Engineer: The target is a Deinococcus NUDIX hydrolase: MKPMRNIVLGIVEHHGKILVYQSTSPDTGVSFCRPLGGGIEHGEYADQALKREFLEELGTEIEVLENLGVIEEVFLWNGELAHQVFFLYRIRLLDPQFYSDNHFPVLDDSITALWKPLKDFHRGERLVPTGLLERISACGEAEPVLSPDQS

The starting binder is a nanobody: QVQLVESGGGLVQAGDSLRLACAASGITSSIFRMGWFRQAPGKEREYIARISWKGGRTYYADSVKGRYTISRDNAKNTAYLQMNSLKPEDTANYYCAASADPMARRLEGDYDYWGQGTQVTVSS

Predicted starting complex, target first:
């Protein structure tokens, strides 16, 4: 009875960090980070769902900057096979308060949003969905002035 | 593994109140959200309410806001749904649900565990 889920995620970057929450797999006990977002409801386009999710959970408007495409995952969650399709957008938060602190409570009380350095994930910390880190890095890594050694 | 058992359903008249309970057992330390859904005959399952298990924050569908109250008793691992001013259109099978996902909200797919349901019938 676990349906395939369509999920939208908002990737917010600031000063080499991304906005995520941290959680733990109930099956493996392994910690992971994931950007904020949520399920796409029937009749919504993915960017509409993203705007709704950020209004509901943070109380902020957003600007969609870039479509980063889609990642599909199949994995074990609570002993059942989960099948998820992630629609990914690079976005900016329009309320500047969220850029002032390194962490803040996300709306639903038991989790904290935090600005996590991208380098932590390059060193092996888990960022989900798998492949997201490469999507973020590929778009942001082509800086000819800031990359004096390309080898 | 988590198991959920609903109770408290029955036949009532319009305007009455009813309190549903959902007792959770098993590995309940993995629960972040508990919620209630309902399904009227021939209709899709409808989100009603949810509660954040740790912090106790509550959320309601517009159709029941102001009439229903969700609550919890962590010592008993039980969630409750107080339903007031019941109407015939509230007649449905009511399902308790729980999630190990701290981002679980209004979608059936957000929830990992489900009870068998308890019938509420509201006569005019």
């Amino acid at each position: 009875m676990k349906p395939m889920r369509n999920i939208v995620l908002g990737i917010v970057e600031h000063h080499g960090k991304i906005l995520v929450y941290q959680s733990t797999s109930p099956d493996t006990g392994v910690s992971f980070c994931r950007p904020l977002g949520g399920g796409i409801e029937h009749g919504e386009y993915a960017d509409q769902a993203l705007k709704r999710e950020f209004l509901e959970e943070l109380g902020t408007e957003i600007e969609v900057l870039e479509n980063l495409g889609v990642i599909e995952e199949v994995f074990l969650w609570n002993g059942e096979l989960a099948h998820q399709v992630f629609f990914l957008y690079r976005i900016r938060l329009l309320d500047p308060q969220f850029y002032s602190d390194n962490h803040f409570p996300v709306l639903d009380d038991s989790i904290t949003a935090l600005w996590k350095p991208l380098k932590d994930f390059h060193r092996g910390e888990r960022l989900v969905p798998t492949g997201l880190l490469e999507r973020i890095s590929a778009c942001g890594e082509a800086e000819p002035v800031l990359s004096p050694d390309q080898s | 593994q988590v198991q959920l058992v609903e109770s408290g359903g029955g036949l009532v008249q319009a305007g009455d109140s009813l309190r549903l309970a959902c007792a959770a057992s098993g590995i309940t330390s993995s629960i972040f959200r508990m919620g209630w859904f309902r399904q009227a005959p021939g209709k899709e399952r409808e989100y009603i309410a949810r509660i954040s298990w740790k912090g106790g924050r509550t959320y309601y569908a517009d159709s029941v806001k102001g009439r229903y109250t969700i609550s919890r008793d962590n010592a008993k691992n039980t969630a409750y749904l107080q339903m007031n001013s019941l109407k015939p259109e509230d007649t449905a099978n009511y399902y308790c649900a729980a999630s190990a996902d701290p981002m679980a909200r209004r979608l059936e797919g957000d929830y990992d565990y489900w009870g068998q349901g308890t019938q509420v019938t509201v006569s005019s």

Where do they meet?

Analyst: The binder's CDR3 loop spans the target's acidic patch (Glu41, Glu53, Glu56, Glu57), its basic Lys2 and Arg5, and nonpolar surfaces around Tyr21 and Trp77. CDR1 and CDR2 face the target loop around Asp108. Numbering is sequential along each chain, with no antibody scheme. All structures and outcomes here are predictions, so experiments might show something different.

Engineer: Would p.Arg50Lys, p.Asp101Leu and p.Arg106Lys strengthen the binder's grip? Arg50 grazes target Glu57, Asp101 pairs with target Arg5, and Arg106 with target Glu41 and Glu56.

Analyst: No, the predicted grip is far weaker, with no reliable pose. Leucine cannot keep aspartate's salt bridge, which may contribute.

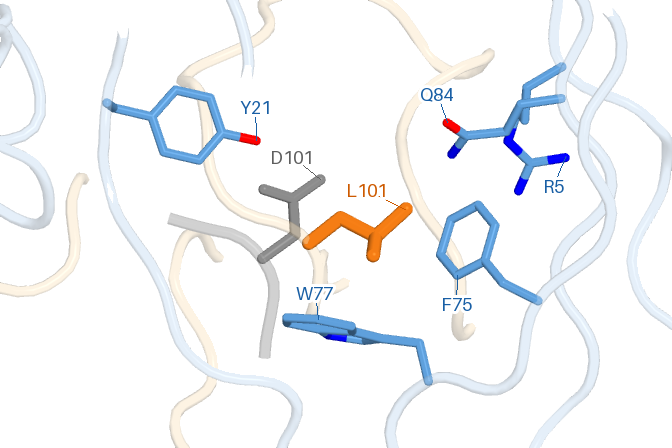
Binder p.Asp101Leu near target Arg5 and Trp77, with the old side chain gray, the new one orange and target residues blue. Dashes in these pictures mark polar contacts in a single prediction; the discussion ignores those that don't recur across predictions.

Engineer: If we introduce p.Gly56Pro, p.Ala100Met and p.Arg105Lys, should we expect improvement? Gly56 has no steady partner, Ala100 brushes target Trp77 and Asn78, and Arg105 forms salt bridges with target Glu53 and Glu57.

Analyst: Yes, a large improvement is expected, and this becomes the running best. Pro56 grazes target Asp109, Met100 packs against target Pro26, Trp77 and Asn78, and Lys105 adds target Glu56 to its salt bridges. Fuller packing and better charge pairing probably help, though no mutation earns sole credit.

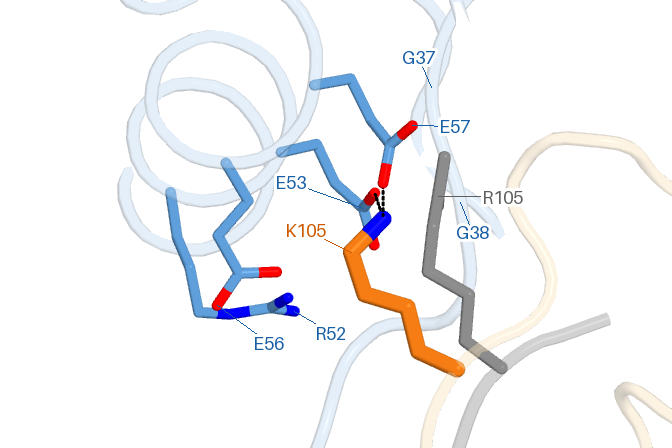
Binder p.Arg105Lys beside target Glu53, Glu56 and Glu57.

Engineer: Do p.Arg57Ala, p.Arg106Leu and p.Asp110Val help or hurt? Arg57 contacts target Asp108 and the backbone of target Leu107. Arg106 pairs with target Glu41 and Glu56, and Asp110 with target Arg5.

Analyst: They hurt badly in the prediction, leaving no credible pose. Stripping complementary charges is a likely cause.

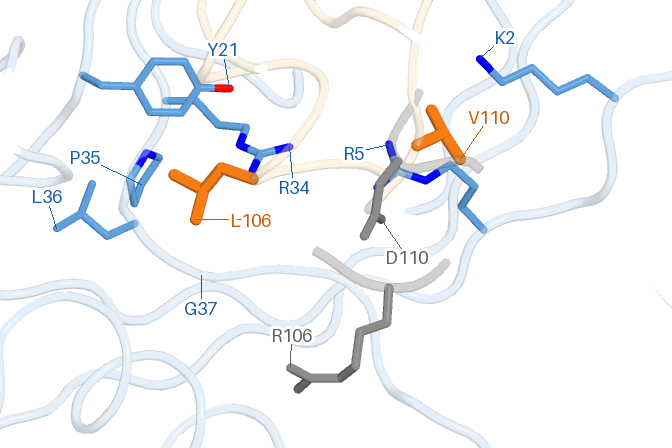
Binder p.Arg106Leu and p.Asp110Val laid onto the earlier pose, with target Lys2, Arg5 and Tyr21.

Engineer: Would p.Pro102Tyr, p.Asp110Trp and p.Asp112Ile tighten the grip? Pro102 rests against target Tyr21 and Ile111, and Asp110 pairs with target Arg5. Asp112 pairs with target Lys2 and hydrogen-bonds to target Trp77.

Analyst: No, predicted binding weakens greatly, and placement is uncertain. Lost salt bridges and added bulk could both matter.

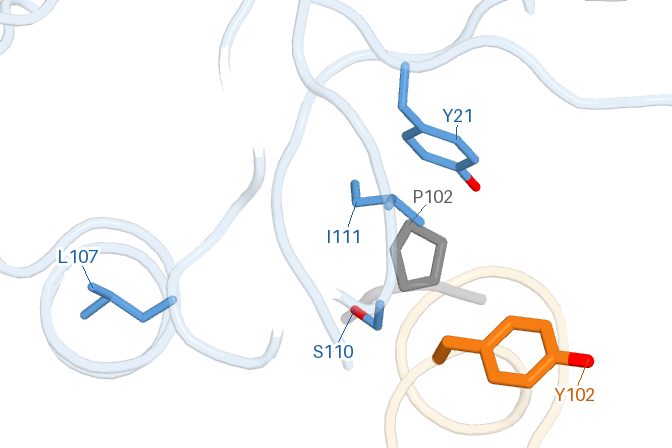
Binder p.Pro102Tyr near target Tyr21 and Ile111.

Engineer: Should we expect gains from p.Lys54Ile, p.Lys105Tyr and p.Tyr113Asn? Lys54 touches target Ser110, Lys105 engages the acidic patch, and Tyr113 hydrogen-bonds to target Asn78.

Analyst: No, expect a steep decline, without a dependable pose. Removing the positive charge among the glutamates is one plausible cost.

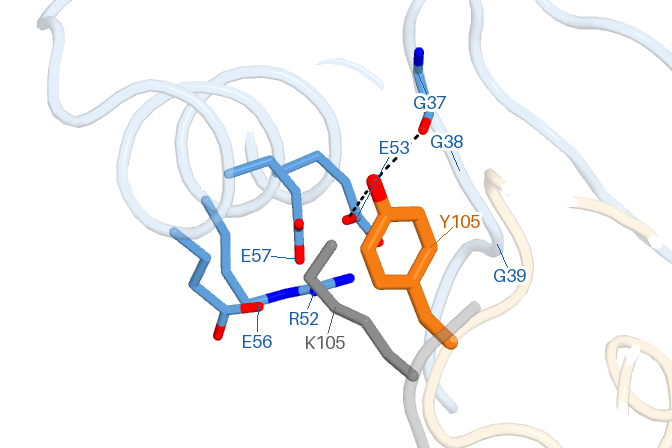
Binder p.Lys105Tyr among target Glu53, Glu56 and Glu57.

Engineer: Does p.Met103Leu help or hurt? Met103 lies against target Gly37 and Glu57.

Analyst: Neither, by prediction, so the running best keeps methionine. Leucine contacts target Tyr21, Glu57 and Ile111, suggesting that a similarly sized nonpolar residue serves about equally well.

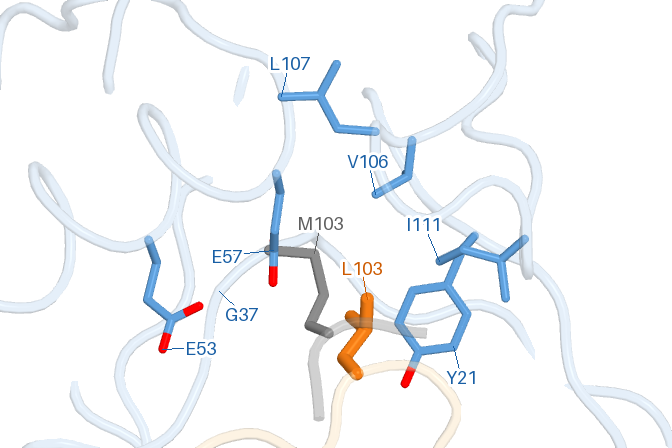
Binder p.Met103Leu near target Tyr21, Gly37, Glu57 and Ile111.

Engineer: Would p.Gly55Ser, p.Pro56Leu and p.Tyr111Arg strengthen binding? Gly55 skims target Asp109 and Ser110, Pro56 grazes that same aspartate, and Tyr111 brushes target Lys2.

Analyst: No, modelled binding is much weaker, with no settled pose. Those faint contacts don't explain it.

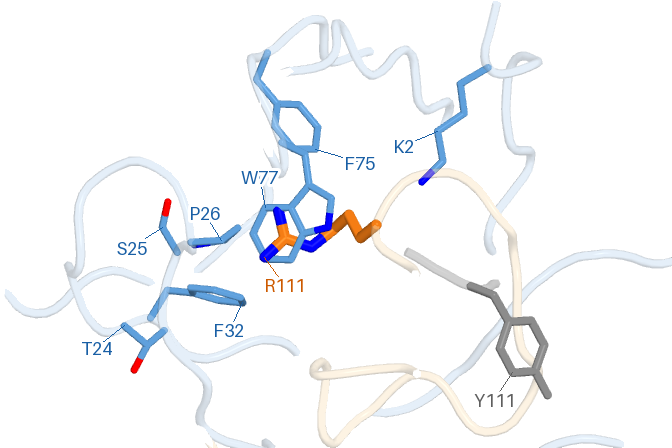
Binder p.Tyr111Arg laid onto the earlier pose, near target Lys2, Pro26 and Trp77.

Engineer: With p.Tyr111Arg alone, at that light contact with target Lys2, should we expect improvement?

Analyst: No, expect a large decline, again without a trustworthy pose, so this mutation is enough by itself. Arginine may repel target Lys2, or tyrosine may support the binder's loop.

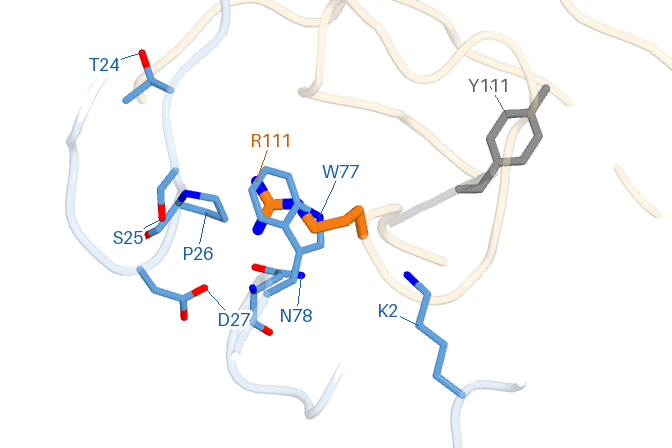
Binder p.Tyr111Arg laid onto the earlier pose, near target Lys2, Trp77 and Asn78.

Engineer: Does p.Arg33Lys help or hurt? In the running best, this CDR1 arginine pairs with target Glu57.

Analyst: It helps predicted binding, and this design becomes the running best. Lys33 pairs with target Asp108 instead, so the shorter side chain may place its charge more favorably.

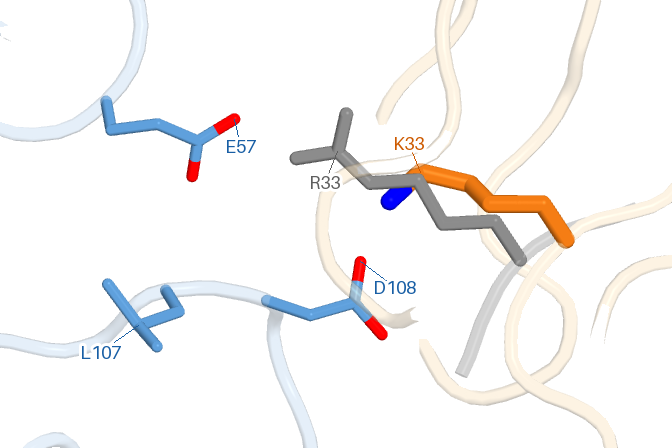
Binder p.Arg33Lys with target Glu57 and Asp108.

Engineer: Would p.Pro56Lys, p.Gly109Pro and p.Asp110Ile strengthen the hold? Pro56 now sits against target Asp109, while Gly109's backbone and Asp110's charge both engage target Arg5.

Analyst: No, the computed hold is far weaker, and no clear pose emerges. Isoleucine removes a salt bridge, and proline may distort the neighboring backbone.

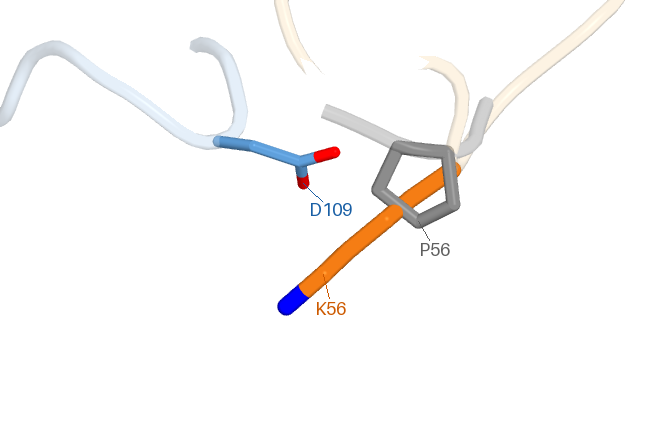
Binder p.Pro56Lys laid onto the earlier pose, beside target Asp109.

Engineer: Should we expect p.Leu107Phe to improve the binder? Its Leu107 nestles against target Gly39 and Glu41.

Analyst: No, expect a sharp decline. Phenylalanine additionally reaches target Arg5 and Ile40, but binder Phe32 loses target Ile111 and binder Met100 loses target Trp77. The ring may shift the wider interface.

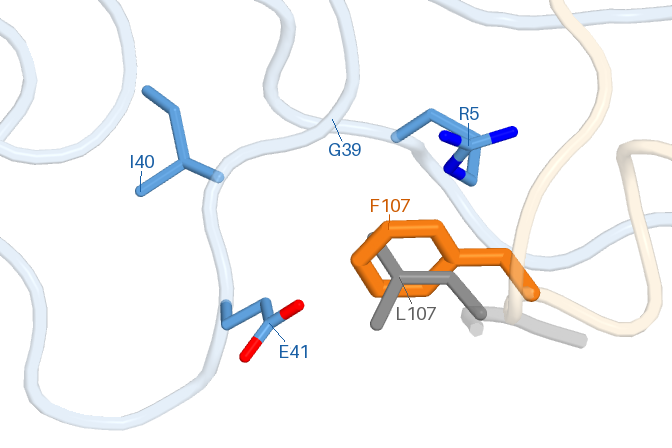
Binder p.Leu107Phe near target Arg5, Gly39, Ile40 and Glu41.

Engineer: Does p.Met103Tyr help or hurt? Met103 now touches target Leu36, Gly37 and Glu57.

Analyst: It hurts predicted binding greatly. Tyrosine keeps those partners, adds target Tyr21 and hydrogen-bonds to the Gly37 backbone. However, binder Lys105 loses packing with target Glu57 and nears the target's positive Arg52, so the ring may crowd it.

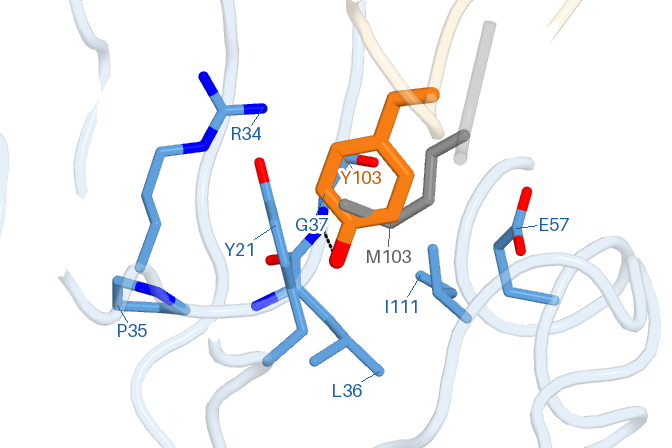
Binder p.Met103Tyr among target Tyr21, Leu36, Gly37 and Glu57.

Engineer: Would p.Ser52Tyr, p.Met100Val and p.Asp112Met firm up the grip? Ser52 hydrogen-bonds to target Asp108, Met100 covers target Pro26, Trp77 and Asn78, and Asp112 holds target Lys2 and Trp77.

Analyst: No, the predicted grip weakens severely, leaving the pose unresolved. Lost polar contacts and valine's shorter reach could each contribute.

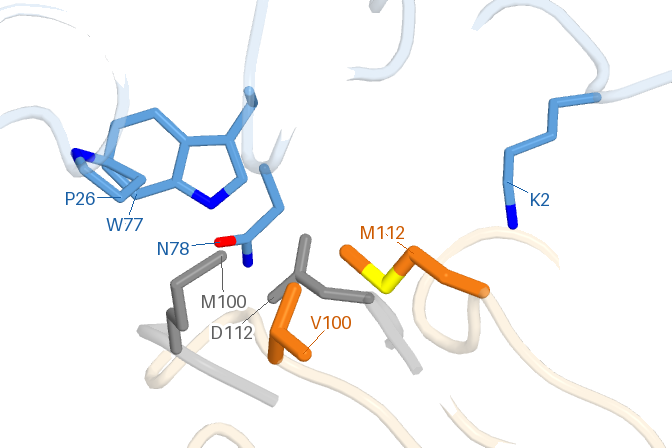
Binder p.Met100Val and p.Asp112Met near target Lys2, Pro26, Trp77 and Asn78.

Engineer: If p.Leu107Lys replaces the leucine against target Gly39 and Glu41, should we expect improvement?

Analyst: No, expect a large drop. Lysine touches Glu41 without a salt bridge and loses Gly39, while binder Gly109 loses its hydrogen bond to target Arg5. Leucine's shape seems more useful here than an opposite charge.

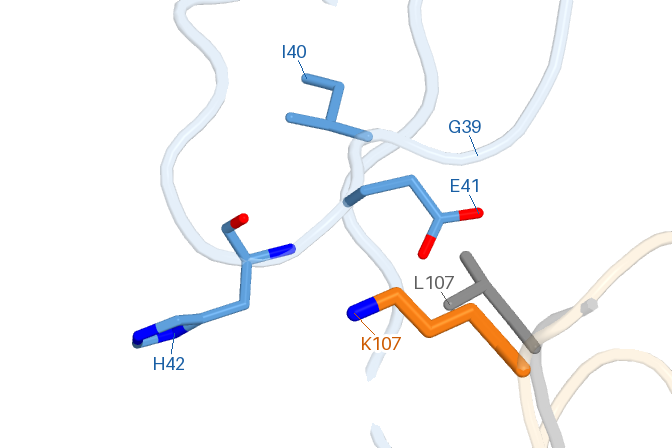
Binder p.Leu107Lys beside target Gly39 and Glu41.

Engineer: Does p.Arg106Lys alone help or hurt? Arg106 bridges target Glu41 and Glu56, close to target Arg52.

Analyst: It hurts in the prediction. Lys106 keeps only Glu41, although binder Lys105 picks up a salt bridge to Glu56. Arginine's longer reach and broader charged group probably span both glutamates better.

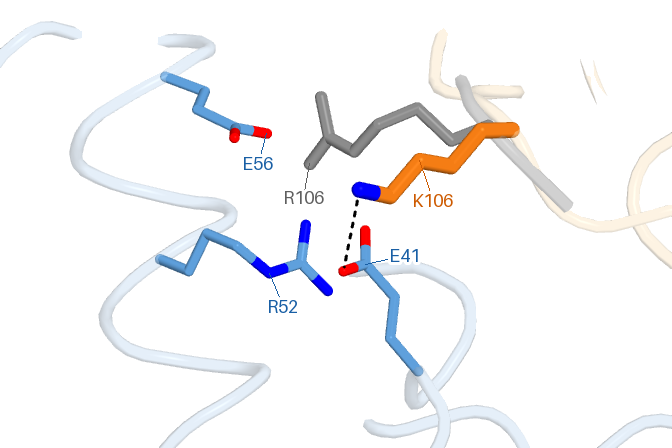
Binder p.Arg106Lys with target Glu41, Arg52 and Glu56.

Engineer: Would p.Asp112Val strengthen binding? Asp112 has a salt bridge to target Lys2 and a hydrogen bond to target Trp77.

Analyst: No, modelled binding is far weaker. Valine makes only a backbone hydrogen bond to Lys2, and binder Tyr111 loses its own. The carboxylate appears important.

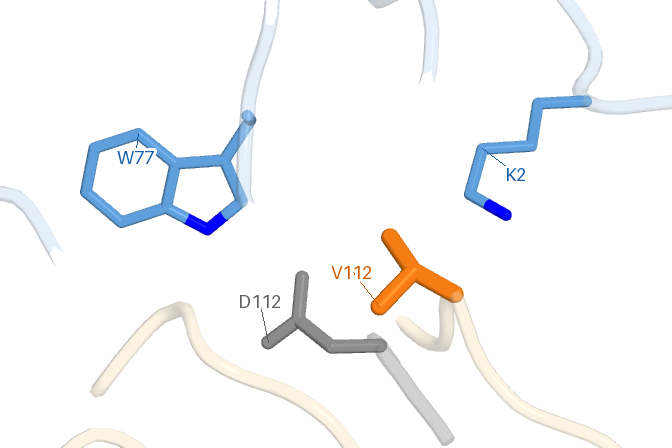
Binder p.Asp112Val beside target Lys2 and Trp77.

Engineer: Should we expect improvement from p.Phe32Arg, p.Pro56Gly and p.Lys105Arg? Phe32 leans on target Ile111, Pro56 on target Asp109, and Lys105 on target Glu53, Glu56 and Glu57.

Analyst: No, expect a major decline. Arg32 finds no stable partner, Gly56 only skims Asp109, and Arg105 keeps the salt bridges to Glu53 and Glu57 but leaves Glu56. Lost packing may outweigh new hydrogen bonds to target Gly37 and Asp109, though the mutations' effects can't be separated.

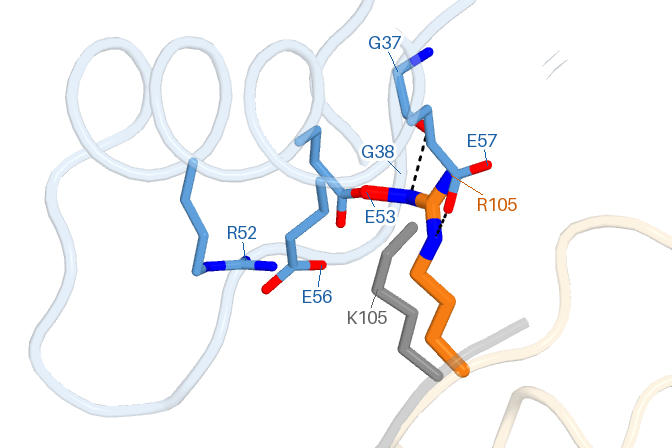
Binder p.Lys105Arg near target Gly37, Glu53, Glu56 and Glu57.

Engineer: Which design is best overall?

Analyst: The one carrying p.Arg33Lys, p.Gly56Pro, p.Ala100Met and p.Arg105Lys, predicted to be far better than the start, with a confidently modelled interface: QVQLVESGGGLVQAGDSLRLACAASGITSSIFKMGWFRQAPGKEREYIARISWKGPRTYYADSVKGRYTISRDNAKNTAYLQMNSLKPEDTANYYCAASMDPMAKRLEGDYDYWGQGTQVTVSS

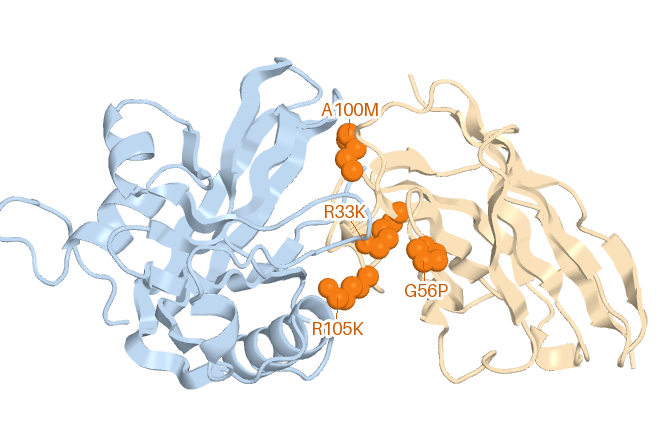
The final complex, with the target pale blue, the binder pale orange and changed side chains as orange spheres.

Engineer: What does this target want from a binder?

Analyst: The predictions favor a CDR3 with matched charges: Lys105 and Arg106 toward the target's glutamates, and Asp110 and Asp112 toward target Arg5 and Lys2. Single mutations support Arg106 and Asp112, as well as CDR1's Lys33 opposite target Asp108.

They also favor medium-sized nonpolar side chains on the binder: methionine or leucine at 103, leucine at 107 and, judging only from combined mutations, Met100 against target Trp77. Binder Phe32 and Pro56 add packing on similarly indirect evidence.

They disfavor stripping those charges, aromatic rings at 103 or 107, lysine at 106 or 107, and arginine in place of Tyr111. Extra contacts at one position may not repay what they disturb elsewhere.